Researcher: The target is a DUF2384 domain-containing protein from Rhodospirillales: MRRPIQSSAPTDAQREATVAKACLRAAEHLGLTNSQLADVIGISESSVSRMGKGAYLLTYGSKQYELALLFLRLFRGLDAILGSDDVASRSWLQSENTSLRGKPIDLILSVTGLNHVADYVDSRRARI

The starting antibody Fv, numbered sequentially along each chain, is: VH: EVKLVESGGGLVKPGGSLKLSCTASGIDVEFQWMSWVRQIPEKRLEWVASINAESELKYPDSVKGRFTISRDNVRNILYLQMSSLRSEDTALYYCARKQALDYWGQGTLVTVSS VL: DIVMTQAAFSNPVTLGTSASISCRSTKSLVNPLGFVVLYWYLQKPGQSPQLLIYQASNRASGVPDRFSSSGSGTDFTLRISRVEAEDVGVYYCAQSLEKRPTFGGGTKLEIK

Modeller: Every structure and binding outcome here is computed, not measured.

Researcher: What does heavy Gln99→Thr do in CDR-H3?

Modeller: It is predicted to weaken binding. Threonine keeps the backbone hydrogen bond and packing with target Gly83, and light Tyr54 gains contact with target Val87, so the contacts don't explain the loss.

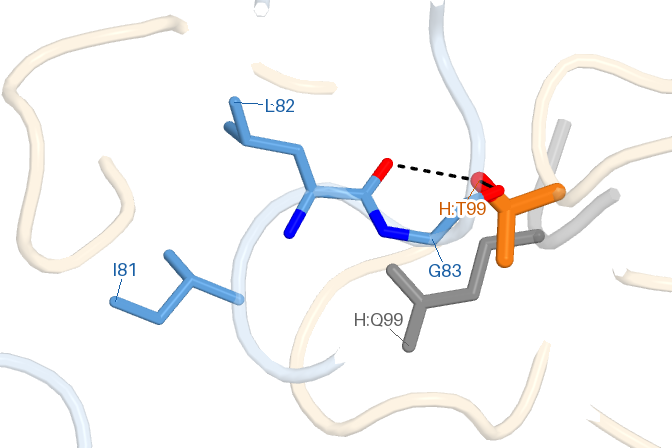
Heavy Gln99→Thr beside target Leu82 and Gly83, with the old side chain gray, the new orange and the target blue. Throughout, dashed lines are the polar contacts of just the one model drawn; only those that persist from model to model count as bonds in the text.

Researcher: And heavy Trp33→Lys, in CDR-H1?

Modeller: It scores level with the starting design, which remains the incumbent. Both residues lie against target Gly83 and hydrogen-bond through their backbone to target Ser84, suggesting the ring is dispensable here.

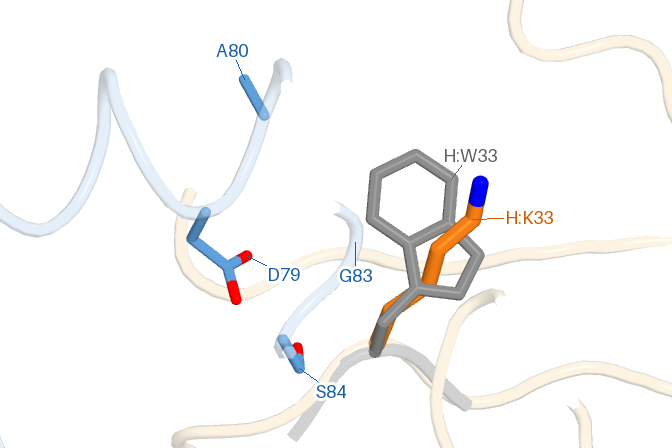
Heavy Trp33→Lys near target Asp79, Gly83 and Ser84.

Researcher: What about heavy Ala53→Ile + light Pro101→Met?

Modeller: The pair is predicted to strengthen binding and carries forward. In CDR-H2, isoleucine loses alanine's backbone hydrogen bond to target Asp79 but extends its packing to target Phe75 and Arg76. That may help, though the light change, with no stable target contact, cannot be discounted.

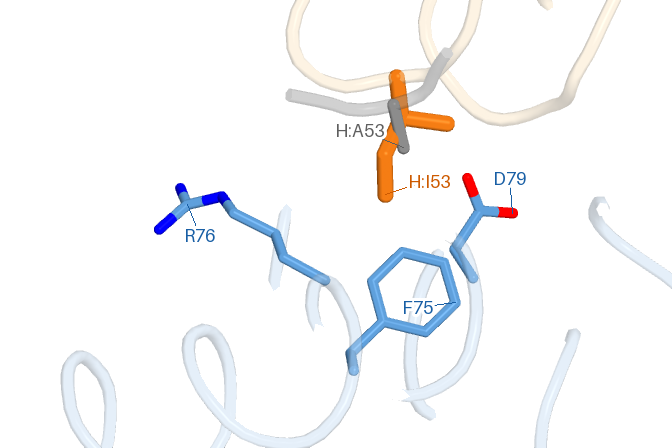
Heavy Ala53→Ile with target Phe75, Arg76 and Asp79.

Researcher: How does heavy Lys58→Tyr fare?

Modeller: It scores above the incumbent and replaces it. Neither residue at this CDR-H2 position consistently touches the target, leaving the gain unexplained.

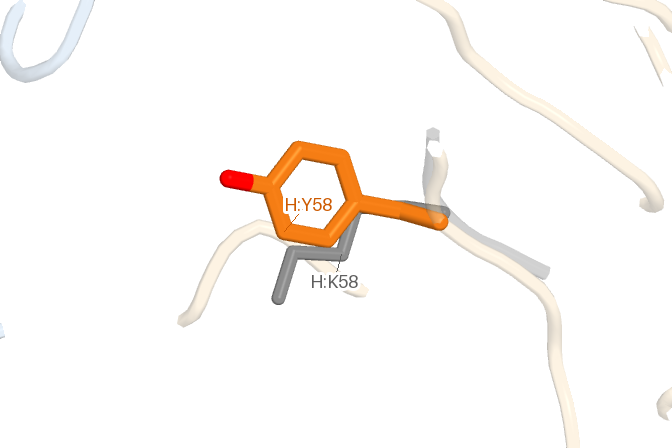
Heavy Lys58→Tyr, with no target residue close enough to draw.

Researcher: Take heavy Phe31→Gln + heavy Glu54→Asp + heavy Glu56→Gln + light Pro32→Tyr.

Modeller: That scores far below the incumbent. Heavy position 31 stops packing against target Lys21, Ala22 and Arg25. Both glutamates' salt bridges to target Arg125 disappear, although the aspartate pairs with target Arg76. The tyrosine trades proline's contacts with target Arg124 and Ile128 for Ile81. No single cause is isolated.

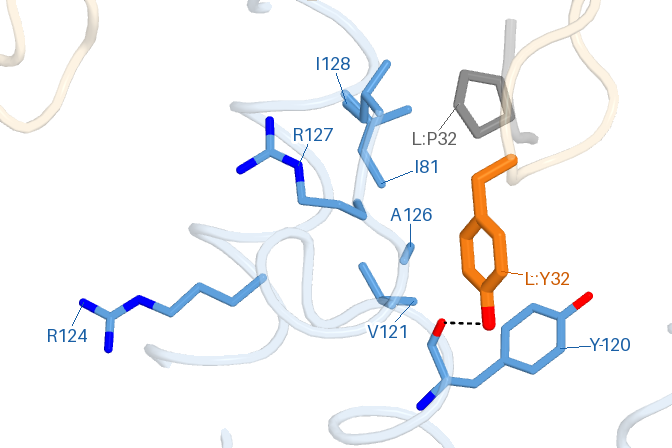
Light Pro32→Tyr near target Ile81, Arg124 and Ile128.

Researcher: Light Gln55→Trp, in CDR-L2?

Modeller: This is predicted to weaken binding. Tryptophan rests against target Leu82, Asp85 and Ala88 but forfeits glutamine's hydrogen bond to Asp85. That carboxylate probably prefers a polar partner to extra bulk.

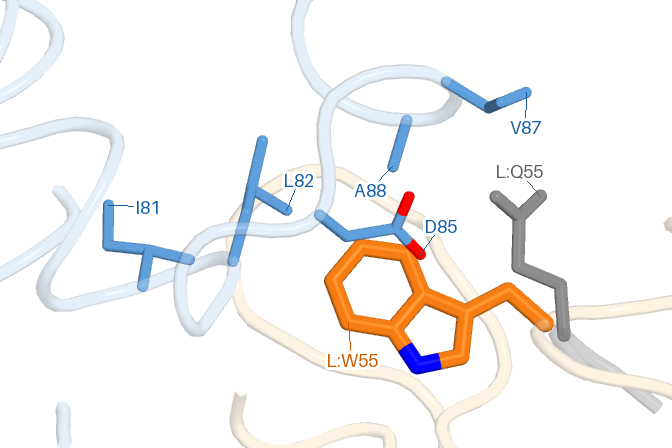
Light Gln55→Trp with target Leu82, Asp85 and Ala88.

Researcher: What of heavy Trp33→Asn + light Leu33→Phe + light Gln55→Phe + light Lys99→Ile?

Modeller: Together they are predicted to weaken binding greatly. Light Phe33 reaches target Leu78, Tyr120 and Val121 but leaves Leu82. The hydrogen bond to target Asp85 goes again, and heavy Asn33 lacks the tryptophan's current hydrogen bonds to target Asp79 and packing against Gly83. Added hydrophobic contact apparently fails to compensate.

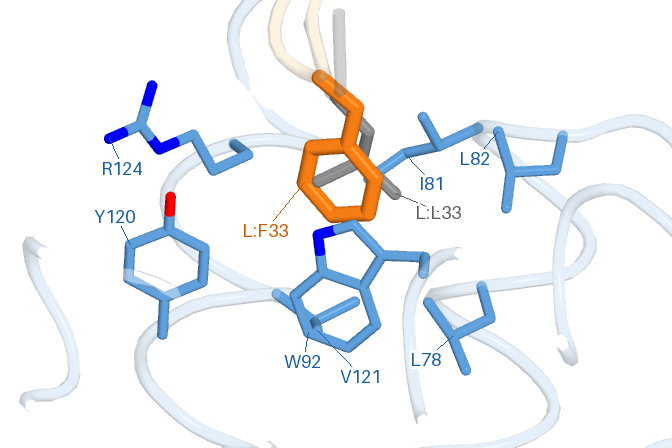
Light Leu33→Phe among target Leu78, Leu82, Trp92 and Tyr120.

Researcher: And light Pro32→Ser, in CDR-L1?

Modeller: It scores about even, so proline stays. Serine keeps the contacts with target Arg124 and adds a hydrogen bond to its backbone, perhaps offsetting lost packing against target Ile128.

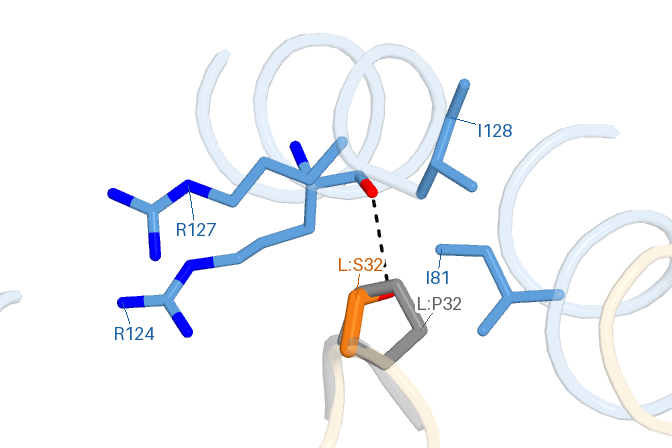
Light Pro32→Ser beside target Arg124 and Ile128.

Researcher: What does heavy Gln99→Thr do on the present incumbent?

Modeller: Predicted binding is essentially unchanged, and glutamine stays. Threonine retains the contacts with target Gly83 and adds a hydrogen bond to its backbone. Given the earlier loss, its effect may depend on the surrounding sequence.

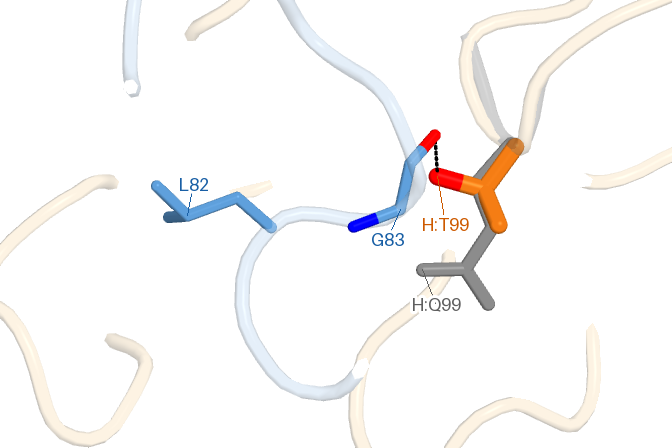
Heavy Gln99→Thr with target Leu82 and Gly83.

Researcher: Consider heavy Gln32→Asp + heavy Glu54→Ala + heavy Gln99→Thr + light Lys99→Gly.

Modeller: This design scores above the incumbent and takes over. Heavy Ala54 still touches target Arg76 but loses the salt bridge to target Arg125, which now hydrogen-bonds to heavy Tyr58. Light Gly99 leaves target Ile128. Heavy Ile53 replaces heavy Trp33 in hydrogen-bonding to target Asp79, and heavy Lys98 bonds to the backbone of target Ser84. The credit belongs to the set.

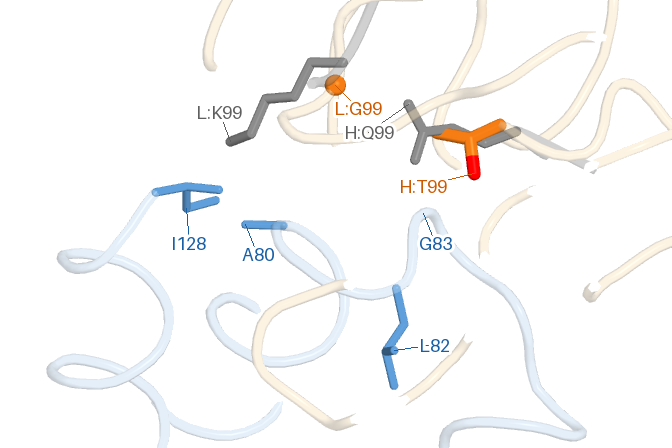
Heavy Gln99→Thr + light Lys99→Gly with target Ala80, Gly83 and Ile128.

Researcher: How about heavy Phe31→Leu + heavy Asp32→Glu + light Phe35→Trp + light Glu98→Asp?

Modeller: It scores far below the incumbent. Heavy Leu31 keeps target Arg25 but loses Lys21, Ala22 and His29, while light Trp35 loses target Trp92. The acidic swaps alter few contacts, which points tentatively to the phenylalanines' shape.

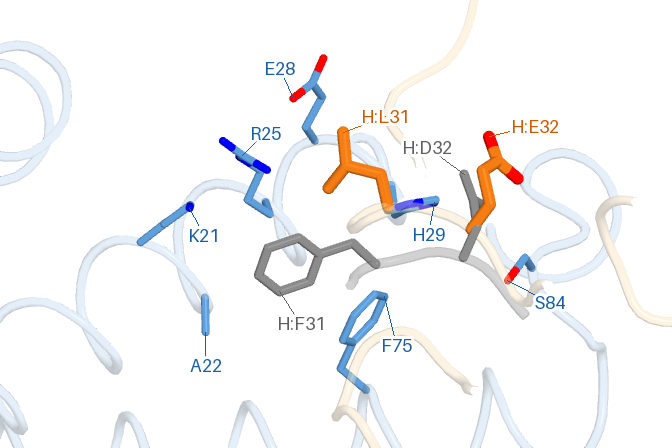
Heavy Phe31→Leu + heavy Asp32→Glu near target Lys21, Arg25 and His29.

Researcher: Heavy Lys98→Arg, in CDR-H3?

Modeller: The two score about the same, and lysine stays. Either positive residue contacts target Ser84 and forms a salt bridge with target Asp86.

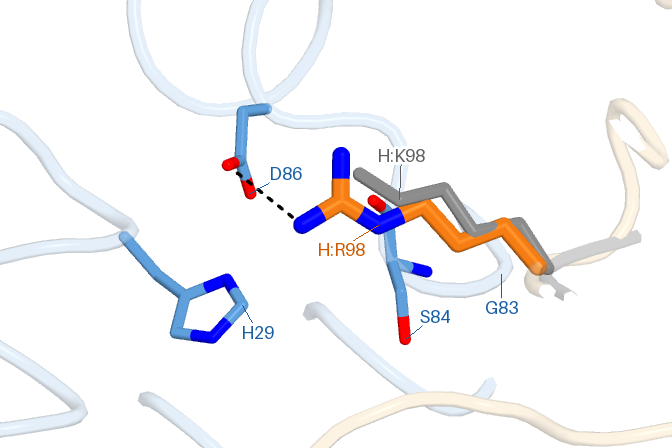
Heavy Lys98→Arg beside target Ser84 and Asp86.

Researcher: What happens with heavy Glu56→Tyr + heavy Thr99→Ser + light Asn31→Ile + light Leu33→Trp?

Modeller: They are predicted to weaken binding. Light Trp33 widens leucine's contacts and hydrogen-bonds to target Tyr120, while light Ile31 settles against target Ile81. However, target Arg125 loses its salt bridge from heavy Glu56 and its hydrogen bond from heavy Tyr58, possibly outweighing those gains.

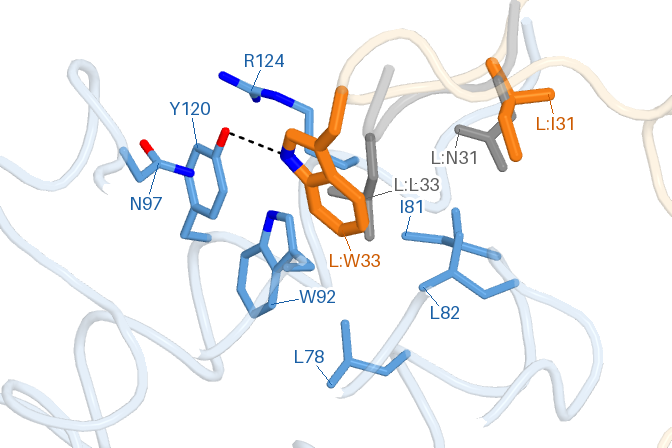
Light Leu33→Trp + light Asn31→Ile among target Ile81, Trp92 and Tyr120.

Researcher: And light Tyr54→Trp, in the framework?

Modeller: It scores level and isn't kept. Tryptophan lies against target Asp85 and Val87, which tyrosine only grazes, but the closer contact brings no predicted benefit.

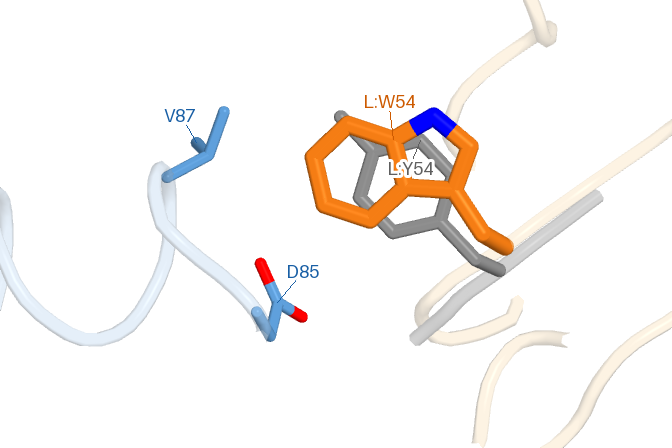
Light Tyr54→Trp with target Asp85 and Val87.

Researcher: Take heavy Phe31→Asp + heavy Trp33→Asp + heavy Thr99→Phe + light Phe35→Ile.

Modeller: This is predicted to weaken binding sharply. Heavy Asp31 pairs with target Arg25, but heavy Asp28 loses that bridge, and packing against target Lys21 and Ala22 goes. Heavy Asp33 sits near target Asp79, where like charges probably repel. Heavy Phe99 loses the backbone hydrogen bond to target Gly83, and light Ile35 misses target Ala88 and Trp92.

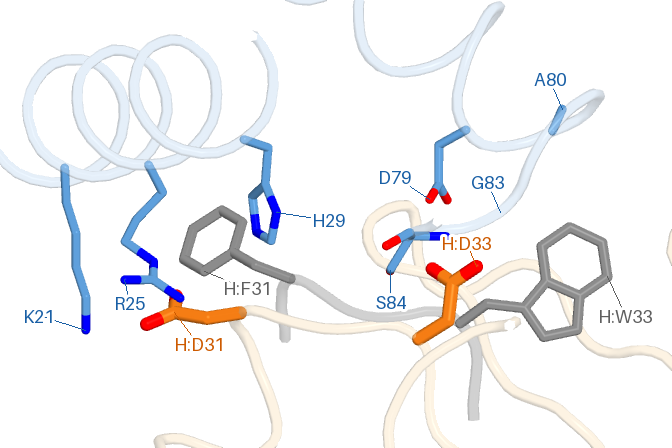
Heavy Trp33→Asp + heavy Phe31→Asp near target Arg25, Asp79 and Ser84.

Researcher: What about heavy Asp32→Gly + light Leu33→Ala?

Modeller: The pair scores far below the incumbent. Leucine nestles among target Ile81, Leu82, Trp92 and Arg124, whereas alanine merely brushes the first two. Lost hydrophobic packing is a plausible cause, though glycine may loosen CDR-H1, and polar links to target Asp86 and Arg125 also go.

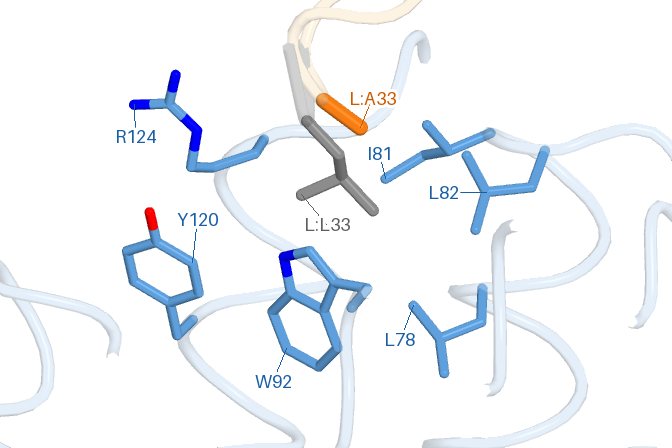
Light Leu33→Ala among target Ile81, Leu82, Trp92 and Arg124.

Researcher: And light Pro32→Asp + light Phe35→Asn?

Modeller: That scores below the incumbent. Aspartate keeps target Arg124 but loses Ile81 and Ile128. Asparagine only skims target Leu82 and Ala88 and misses Trp92, so these polar replacements seem to cover the hydrophobic surface poorly.

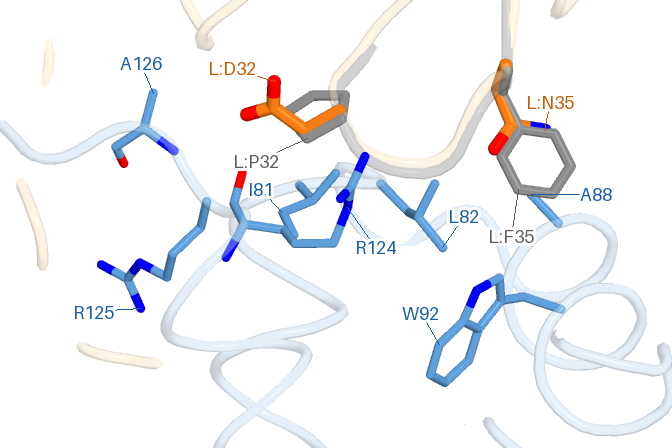
Light Pro32→Asp + light Phe35→Asn near target Leu82, Trp92 and Arg124.

Researcher: Which design is best overall?

Modeller: The one carrying heavy Gln32→Asp + heavy Ala53→Ile + heavy Glu54→Ala + heavy Lys58→Tyr + heavy Gln99→Thr + light Lys99→Gly + light Pro101→Met. It scores far above the start, with a confidently predicted interface: VH: EVKLVESGGGLVKPGGSLKLSCTASGIDVEFDWMSWVRQIPEKRLEWVASINIASELYYPDSVKGRFTISRDNVRNILYLQMSSLRSEDTALYYCARKTALDYWGQGTLVTVSS VL: DIVMTQAAFSNPVTLGTSASISCRSTKSLVNPLGFVVLYWYLQKPGQSPQLLIYQASNRASGVPDRFSSSGSGTDFTLRISRVEAEDVGVYYCAQSLEGRMTFGGGTKLEIK

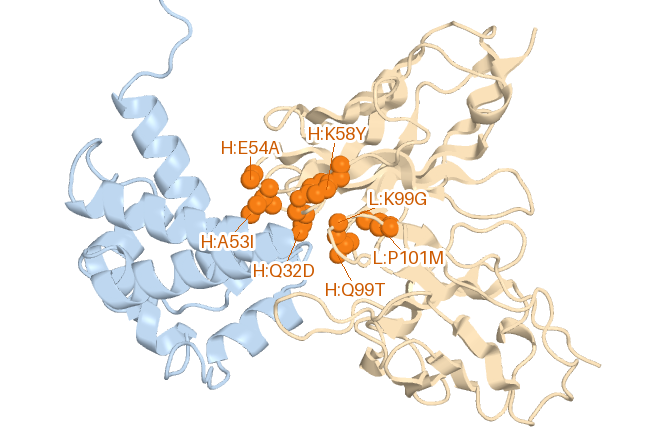
The final complex, with the target pale blue, the binder pale orange and side chains that differ from the start as orange spheres.

Researcher: What does this target want from a binder?

Modeller: The predictions favor well-fitted hydrophobic side chains: light Leu33 and Phe35 against target Leu82 and Trp92, heavy Phe31 along the target helix bearing Lys21 and Arg25, and heavy Ile53 by target Phe75. These preferences are inferred from combined changes.

Around them, the favored design pairs heavy Asp28, Glu30 and Glu56 with target Arg25, Lys21 and Arg125 respectively, with heavy Tyr58 also meeting that last arginine. Lysine or arginine at heavy 98 suits target Asp86, and light Gln55 suits target Asp85. Heavy 33 and 99 supply backbone hydrogen bonds to target Ser84 and Gly83 and tolerate some variation.

The predictions argue against replacing either phenylalanine, shrinking or enlarging light Leu33, placing an acid beside target Asp79, or trading the hydrogen bond from light Gln55 for aromatic bulk.